The target is desulfoferrodoxin from Bacillota.

Target sequence: MAEALQVSIAELLTGDVVKNENISGNMKKMSFYVCPICANVIQSVGEGAFCCCGITLPRLEEEEKDDIHMPQVEVMDGEFHVFLEHEMTKEHYISFFAYVTSNYAQFVKLYPEQNAECRFTRRGHGAVYAYCNRHGLYKVLV

Starting nanobody, numbered sequentially along the chain: QVQLVESGGGLVQPGRSLRLSCAASGYDVSERVMAWYRQAPGKQRELVASIFRSGKTNYADSVKGRFTISRDNGKNTVYLQMNSLKPEDTAVYYCNVRYGGYWGQGTQVTVSS

Here is the predicted structure of the unmutated complex.
Amino acid sequence: MAEALQVSIAELLTGDVVKNENISGNMKKMSFYVCPICANVIQSVGEGAFCCCGITLPRLEEEEKDDIHMPQVEVMDGEFHVFLEHEMTKEHYISFFAYVTSNYAQFVKLYPEQNAECRFTRRGHGAVYAYCNRHGLYKVLV
Amino acid sequence: QVQLVESGGGLVQPGRSLRLSCAASGYDVSERVMAWYRQAPGKQRELVASIFRSGKTNYADSVKGRFTISRDNGKNTVYLQMNSLKPEDTAVYYCNVRYGGYWGQGTQVTVSS
Repeated sequence: MAEALQVSIAELLTGDVVKNENISGNMKKMSFYVCPICANVIQSVGEGAFCCCGITLPRLEEEEKDDIHMPQVEVMDGEFHVFLEHEMTKEHYISFFAYVTSNYAQFVKLYPEQNAECRFTRRGHGAVYAYCNRHGLYKVLV
Repeated sequence: QVQLVESGGGLVQPGRSLRLSCAASGYDVSERVMAWYRQAPGKQRELVASIFRSGKTNYADSVKGRFTISRDNGKNTVYLQMNSLKPEDTAVYYCNVRYGGYWGQGTQVTVSS
């Protein structure tokens, strides 16, 4: 019943429709979601309710800086060369890098047994993210 | 081998408190982001609380102010203190690493008069 009407059971019972409080589509507010079961990655401009493998995925929150997970960024002829000295085993690896500006995003999925590195075309000021499958999401400004 | 064992669930009246425990073996809870999830009948499993390596905590809006996640690194154990319990908190509660898939059997919490 609720699926056919595209509303929650709670909304049917209360008569109120719950909606997200996304003010505008701002790329700098990009959210990331990762399924802890299958490692699926979801990116969104605003917040939303996303499910994977029977789990309502929590939004990834930026971790506090540390000495290990901050992506290193070098400027090279219109590009950022992004890299990180990090374990890249099946059990523990950098799962993706992302570069996000006010109106642009690029995402590079990484896999075990490769180097943790990529290149992004520079599109202005923004943030570079690295996601570690054990330790979470880390951000540097560029 | 990683194992997570949840305990401390039970049947309680609304307004009462319970404390859930999650004993971990095979890894160190201080080196991971730990979380409690819950699943009510017919619902998706949802995040309730997280405790980060730094000690920072985060909570679902529905439990904020009532539930407290904590850990004891010496016992390799994570806790969920649940105060002012409501019937809506009725669920199976699972402990897990936030970013991995080490699920235990869960512990049932039933809040009913």

All structures and binding outcomes here are computational predictions, and none has been measured.

Round 1 pairs R32Q with V33H in CDR1, and is expected to enhance affinity. The binder's R32 lay against the target's R134, placing like charges close together, whereas neutral Q32 hydrogen-bonds to target H135. V33 only grazed target E63, but H33 hydrogen-bonds to it. Less repulsion and better polar pairing plausibly outweigh the binder's R53 losing its packing on H135. Both swaps enter the running best, sharing the credit.

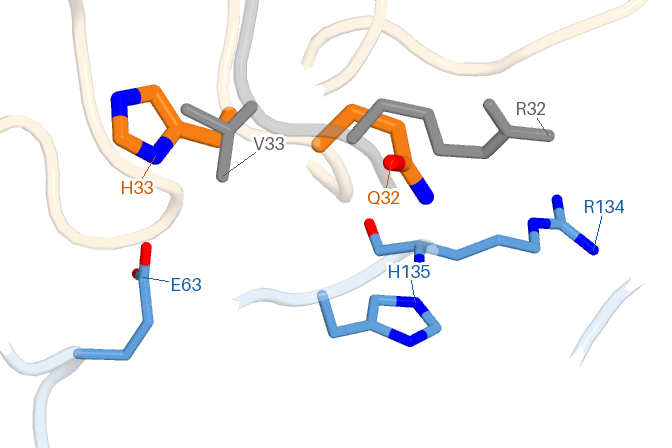
R32Q and V33H near target E63, R134 and H135, with old side chains gray, new ones orange and target residues blue. In every panel, a dashed line is a polar contact in that particular model; only those that persist from model to model count as bonds in the text.

Round 2 tries F52W, R98K and Y99F, which together are expected to reduce affinity sharply. No reliable pose emerges, so only the old contacts offer clues. The binder's F52 packed against target E63, and R98 had no stable partner. Y99 nestled against target L60, Y131, H135 and G136 while hydrogen-bonding to E63. Phenylalanine lacks the hydroxyl for that bond, though the bulkier W52 could also be responsible.

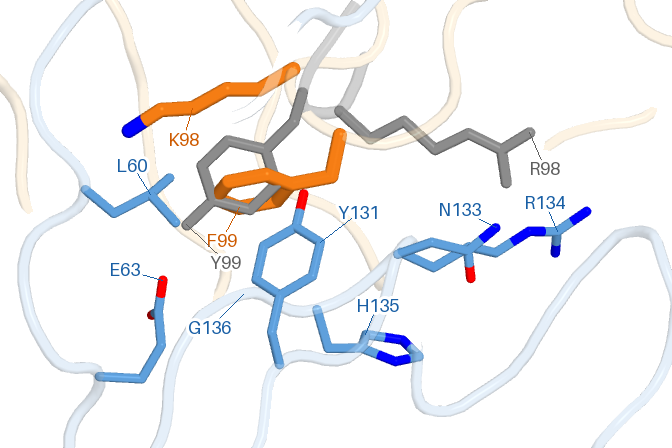
Y99F and R98K beside target L60, E63, Y131 and H135.

Round 3 combines Q32Y, H33R and S54K; the trio is expected to reduce affinity greatly. The binder's Q32, H33 and S54 hydrogen-bonded to target H135, E63 and E64, respectively, and the variant cannot be placed with confidence. Positive charges might seem suited to those glutamates, but longer side chains may not preserve the geometry. The running best stays.

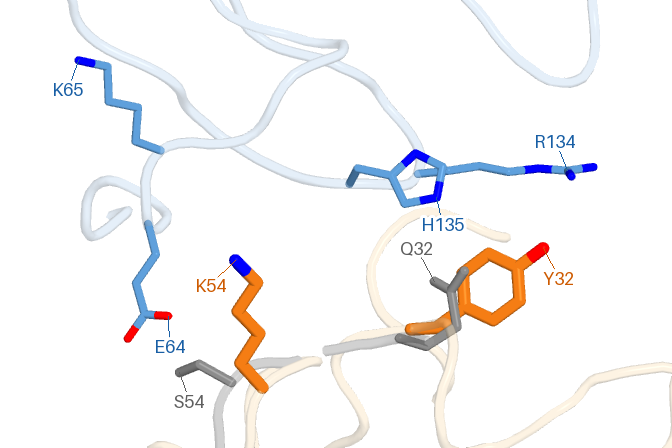
Q32Y and S54K near target E64, K65, R134 and H135.

In round 4, Q32N, R98T and Y99W are expected to reduce affinity by a wide margin. The pose is uncertain. Asparagine shortens the reach of the binder's Q32 toward target H135, while tryptophan replaces the closely packed Y99 with a larger ring lacking its hydroxyl. Either could matter more than losing the loosely engaged R98.

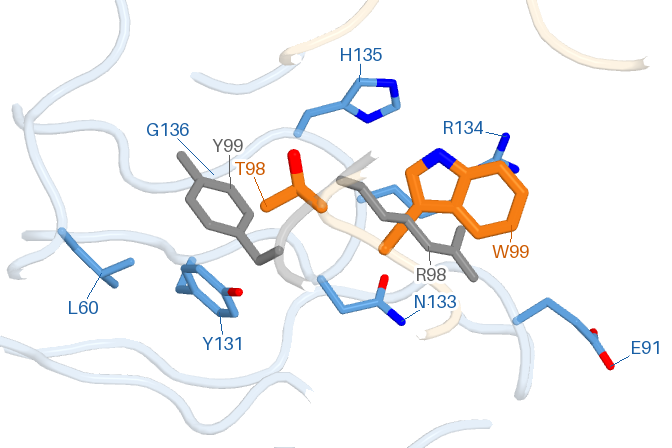
Y99W and R98T, laid onto the earlier pose, near target L60, Y131 and H135.

Round 5 makes Y27F and R98Y, and this pair is expected to reduce affinity. The binder's Y27 brushed target R134, while F27 has no lasting contact. Y98 packs against target P58 and hydrogen-bonds to the backbone of R59, where R98 held nothing steadily. These apparent gains do not explain the decline, and neither swap is kept.

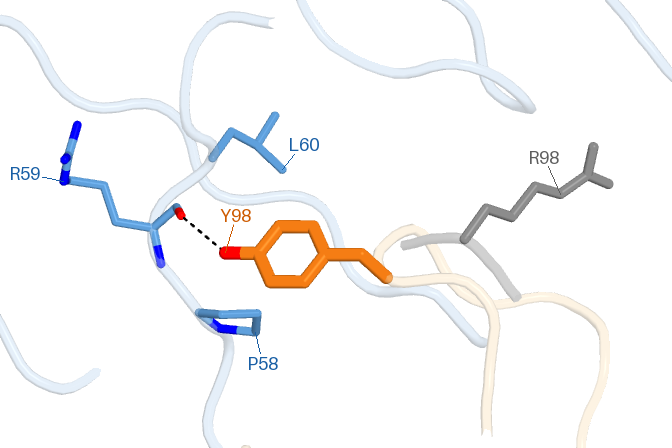
R98Y beside target P58, R59 and L60, with the old binder laid onto the new pose.

Round 6 brings F52R, Y99S and G100K, a set expected to reduce affinity severely. No trustworthy complex is predicted. The binder gives up the ring of F52 against target E63 and the broad packing of Y99, which serine is too small to reproduce. Lysine also adds bulk and charge where G100 just skimmed target P36, not far from the positive R134.

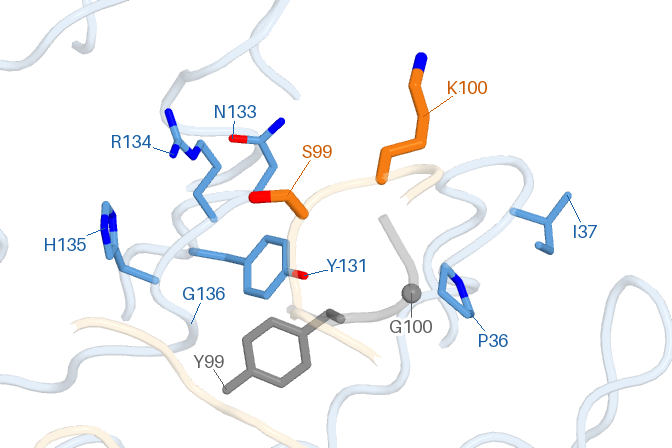
Y99S and G100K, laid onto the earlier pose, near target P36, Y131, R134 and H135.

Round 7 couples S54K with Y99I and is expected to reduce affinity steeply. The binding arrangement is unresolved. Isoleucine is hydrophobic, but offers neither the flat ring of the binder's Y99 nor its hydrogen bond to target E63. Replacing S54, which bonded to target E64, may contribute too.

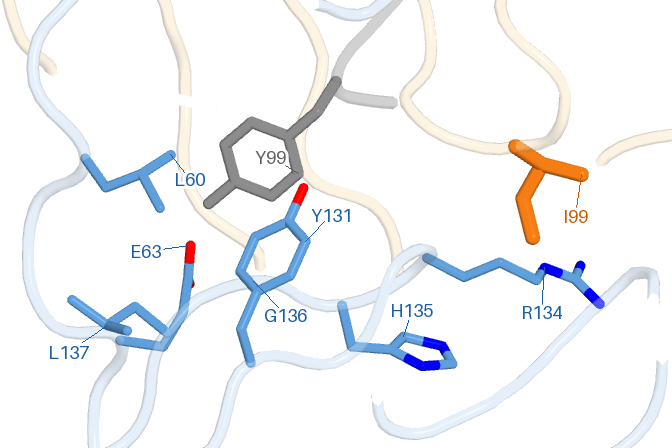
Y99I, laid onto the earlier pose, among target L60, E63, Y131 and H135.

Round 8 tests G101N alone, and it is expected to enhance affinity. The binder's G101 hardly reached target P36. N101 packs against P36 and I37 and makes a backbone-to-backbone hydrogen bond with P36, so it may both fill space and steady CDR3. The binder's H33 also gains a bond to the backbone of target H135. N101 joins the running best.

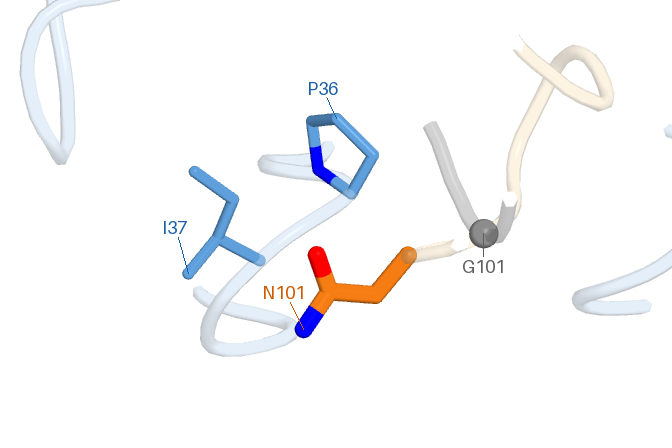
G101N beside target P36 and I37.

In round 9, Y99P with G100Y is expected to reduce affinity drastically. There is no dependable pose. Proline removes the packing and hydrogen bonding of the binder's Y99 and constrains the backbone. Next door, a large ring replaces a flexible glycine that lightly touched target P36 and N133. Either could distort CDR3.

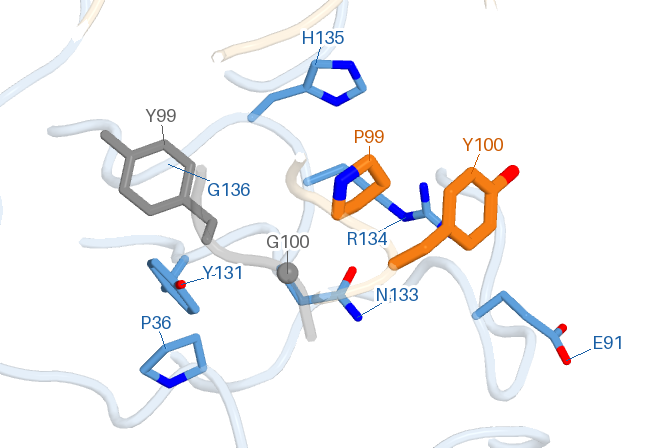
Y99P and G100Y, laid onto the earlier pose, near target P36, N133, R134 and H135.

Round 10 introduces Y99T and N101D, which are expected to reduce affinity heavily. Here too the pose is unreliable. Threonine has a hydroxyl, but is probably too short to reach target E63 as the binder's Y99 does. Aspartate keeps the shape of N101 while putting a charge against the nonpolar target residues P36 and I37.

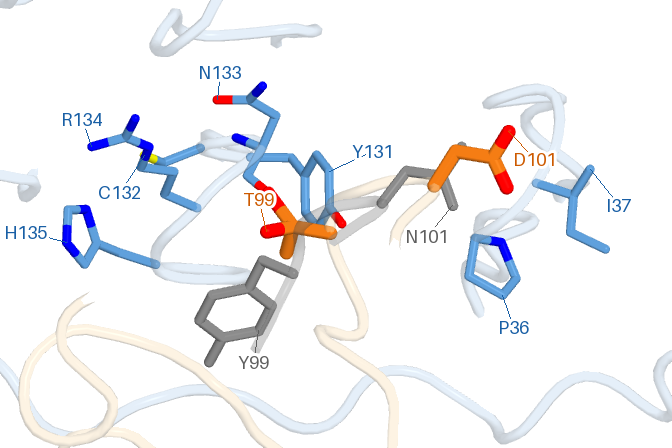
Y99T and N101D near target P36, I37, Y131 and H135.

Round 11 makes the single swap G100Q, which is expected to enhance affinity. The binder's glycine had only glancing contact with target P36 and N133, whereas Q100 packs against target R134. A flexible, neutral side chain can plausibly lie along that arginine without repelling it. Q100 is carried forward.

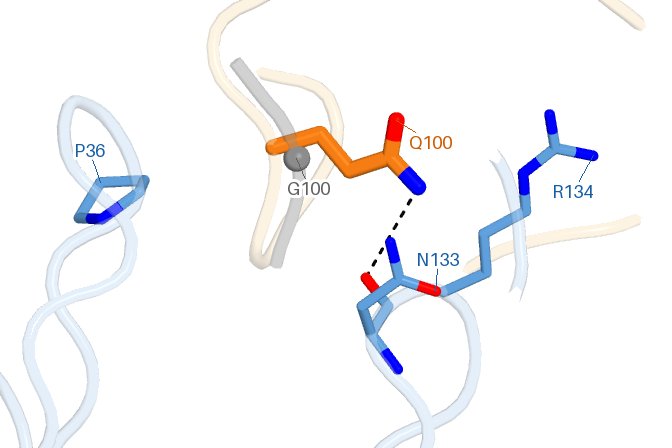
G100Q beside target P36, N133 and R134.

Round 12 groups S54Y, K56R and R98Y, and the combination is expected to enhance affinity. The binder's S54 now scarcely met target E64, but Y54 packs on it and hydrogen-bonds to E63. R56 forms a salt bridge with target E61, where K56 had no steady contact. Y98 rests on target P58, which R98 merely brushed along with R59. All three enter the running best. Since R98Y also appeared in round 5, its own value is unclear and may depend on the other swaps.

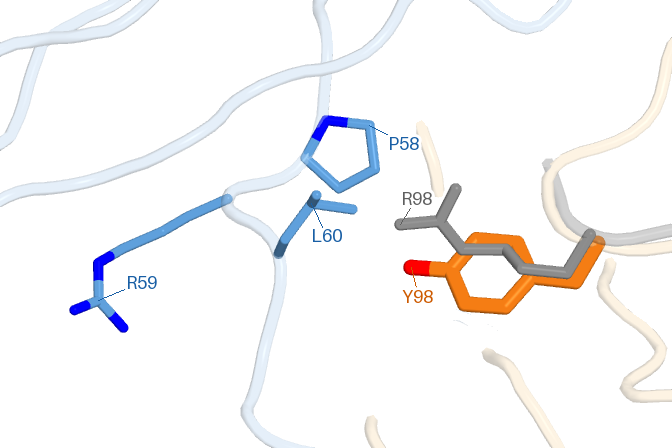
R98Y beside target P58, R59 and L60.

Round 13 tries E31I and Y98D; together they are expected to reduce affinity substantially. The binder's E31 loses its faint contact with target H135, and D98 cannot hold P58 as the aromatic ring did. Elsewhere, binder H33 loses its packing and backbone bond with H135, and Y54 its bond to target E63. Binder W103 gains packing on target P36, apparently too little to compensate.

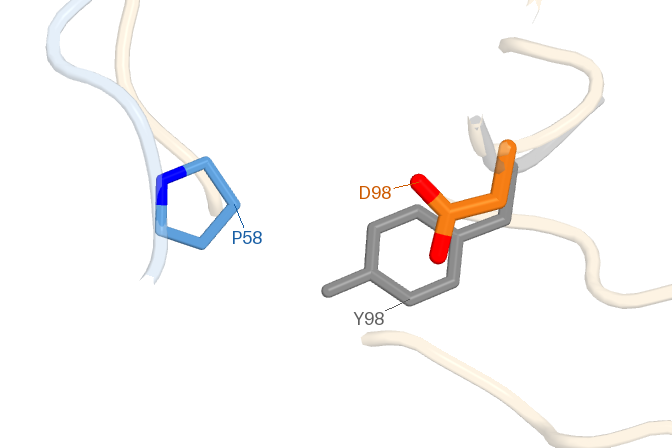
Y98D beside target P58.

In round 14, Y27W and Y54K are expected to leave affinity about the same. W27 gives up the binder's marginal contact with target R134. K54 trades the contacts with target E63 and E64 for a hydrogen bond to the backbone of K65, and binder H33 loses its bond to E63. Position 54 thus seems tolerant, suggesting that lysine there was not the main problem in rounds 3 and 7. The running best is unchanged.

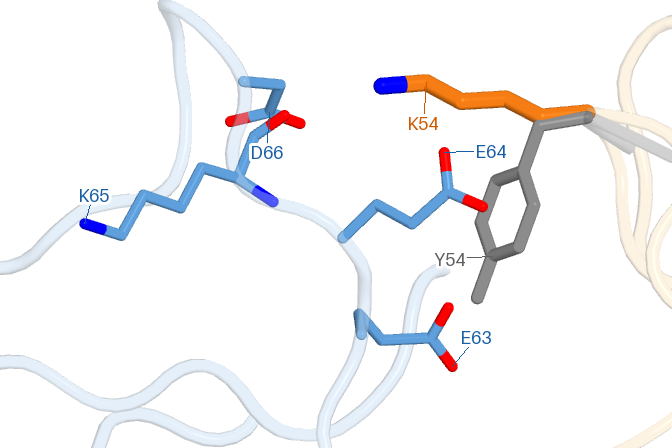
Y54K near target E63, E64, K65 and D66.

Round 15 tests Q100Y by itself, and it is expected to reduce affinity greatly. Y100 keeps the packing on target R134 and adds a hydrogen bond, while binder Y99 gains packing on Y131 and R134. However, binder H33 and R53 both lose their hold on target H135. The rigid ring may shift the loops, so that local gains cost more important contacts elsewhere. Q100 stays.

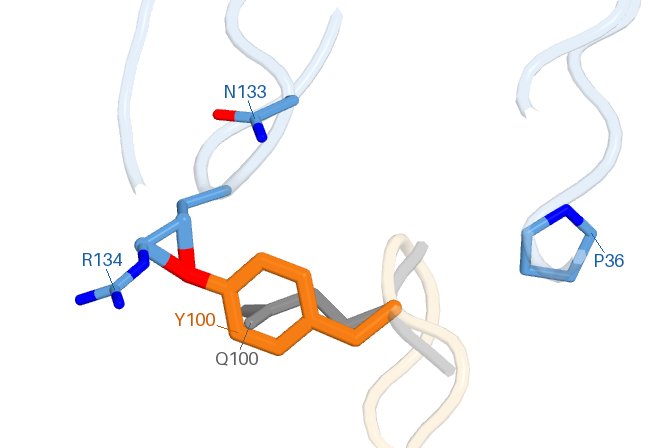
Q100Y beside target P36, N133 and R134.

The best design overall comes from round 12 and carries R32Q, V33H, S54Y, K56R, R98Y, G100Q and G101N. Its interface is confidently modelled, and its predicted affinity is far higher than that of the starting nanobody.

Final sequence: QVQLVESGGGLVQPGRSLRLSCAASGYDVSEQHMAWYRQAPGKQRELVASIFRYGRTNYADSVKGRFTISRDNGKNTVYLQMNSLKPEDTAVYYCNVYYQNYWGQGTQVTVSS

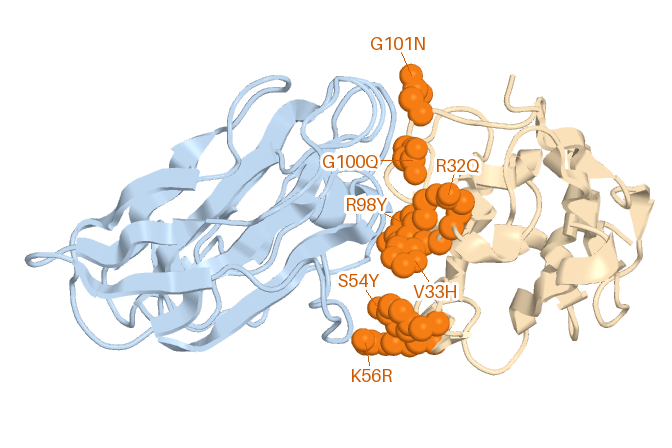
The final complex, with the target pale blue, the binder pale orange and side chains that differ from the start as orange spheres.

The predictions favor a binder that keeps Y99, its ring against target L60, H135 and G136 and its hydroxyl toward E63. Every variant replacing it lost a reliable pose, although each carried other swaps too. Nearby, they favor neutral amides: Q100 against target R134, and N101 against P36 and I37.

The target's acidic stretch suits hydrogen-bond donors and well-placed positive charges. Binder H33 and Y54 bond to E63, where F52 also packs, R56 and N58 engage E61, and R53 pairs with D66. H33 and R53 also hold target H135, a contact worth protecting.

The remaining surface takes mostly packing, with binder Y98 and L47 on target P58, and Y37, R45 and W103 on I55. Binder Q44 and the backbone of R45 add contacts around target G54, though these framework positions were never varied.

The predictions argue against tyrosine at binder position 100 and, less directly, against aspartate at 98 or 101, positive charge beside target R134, and any swap that gains a local contact while loosening the grip on H135.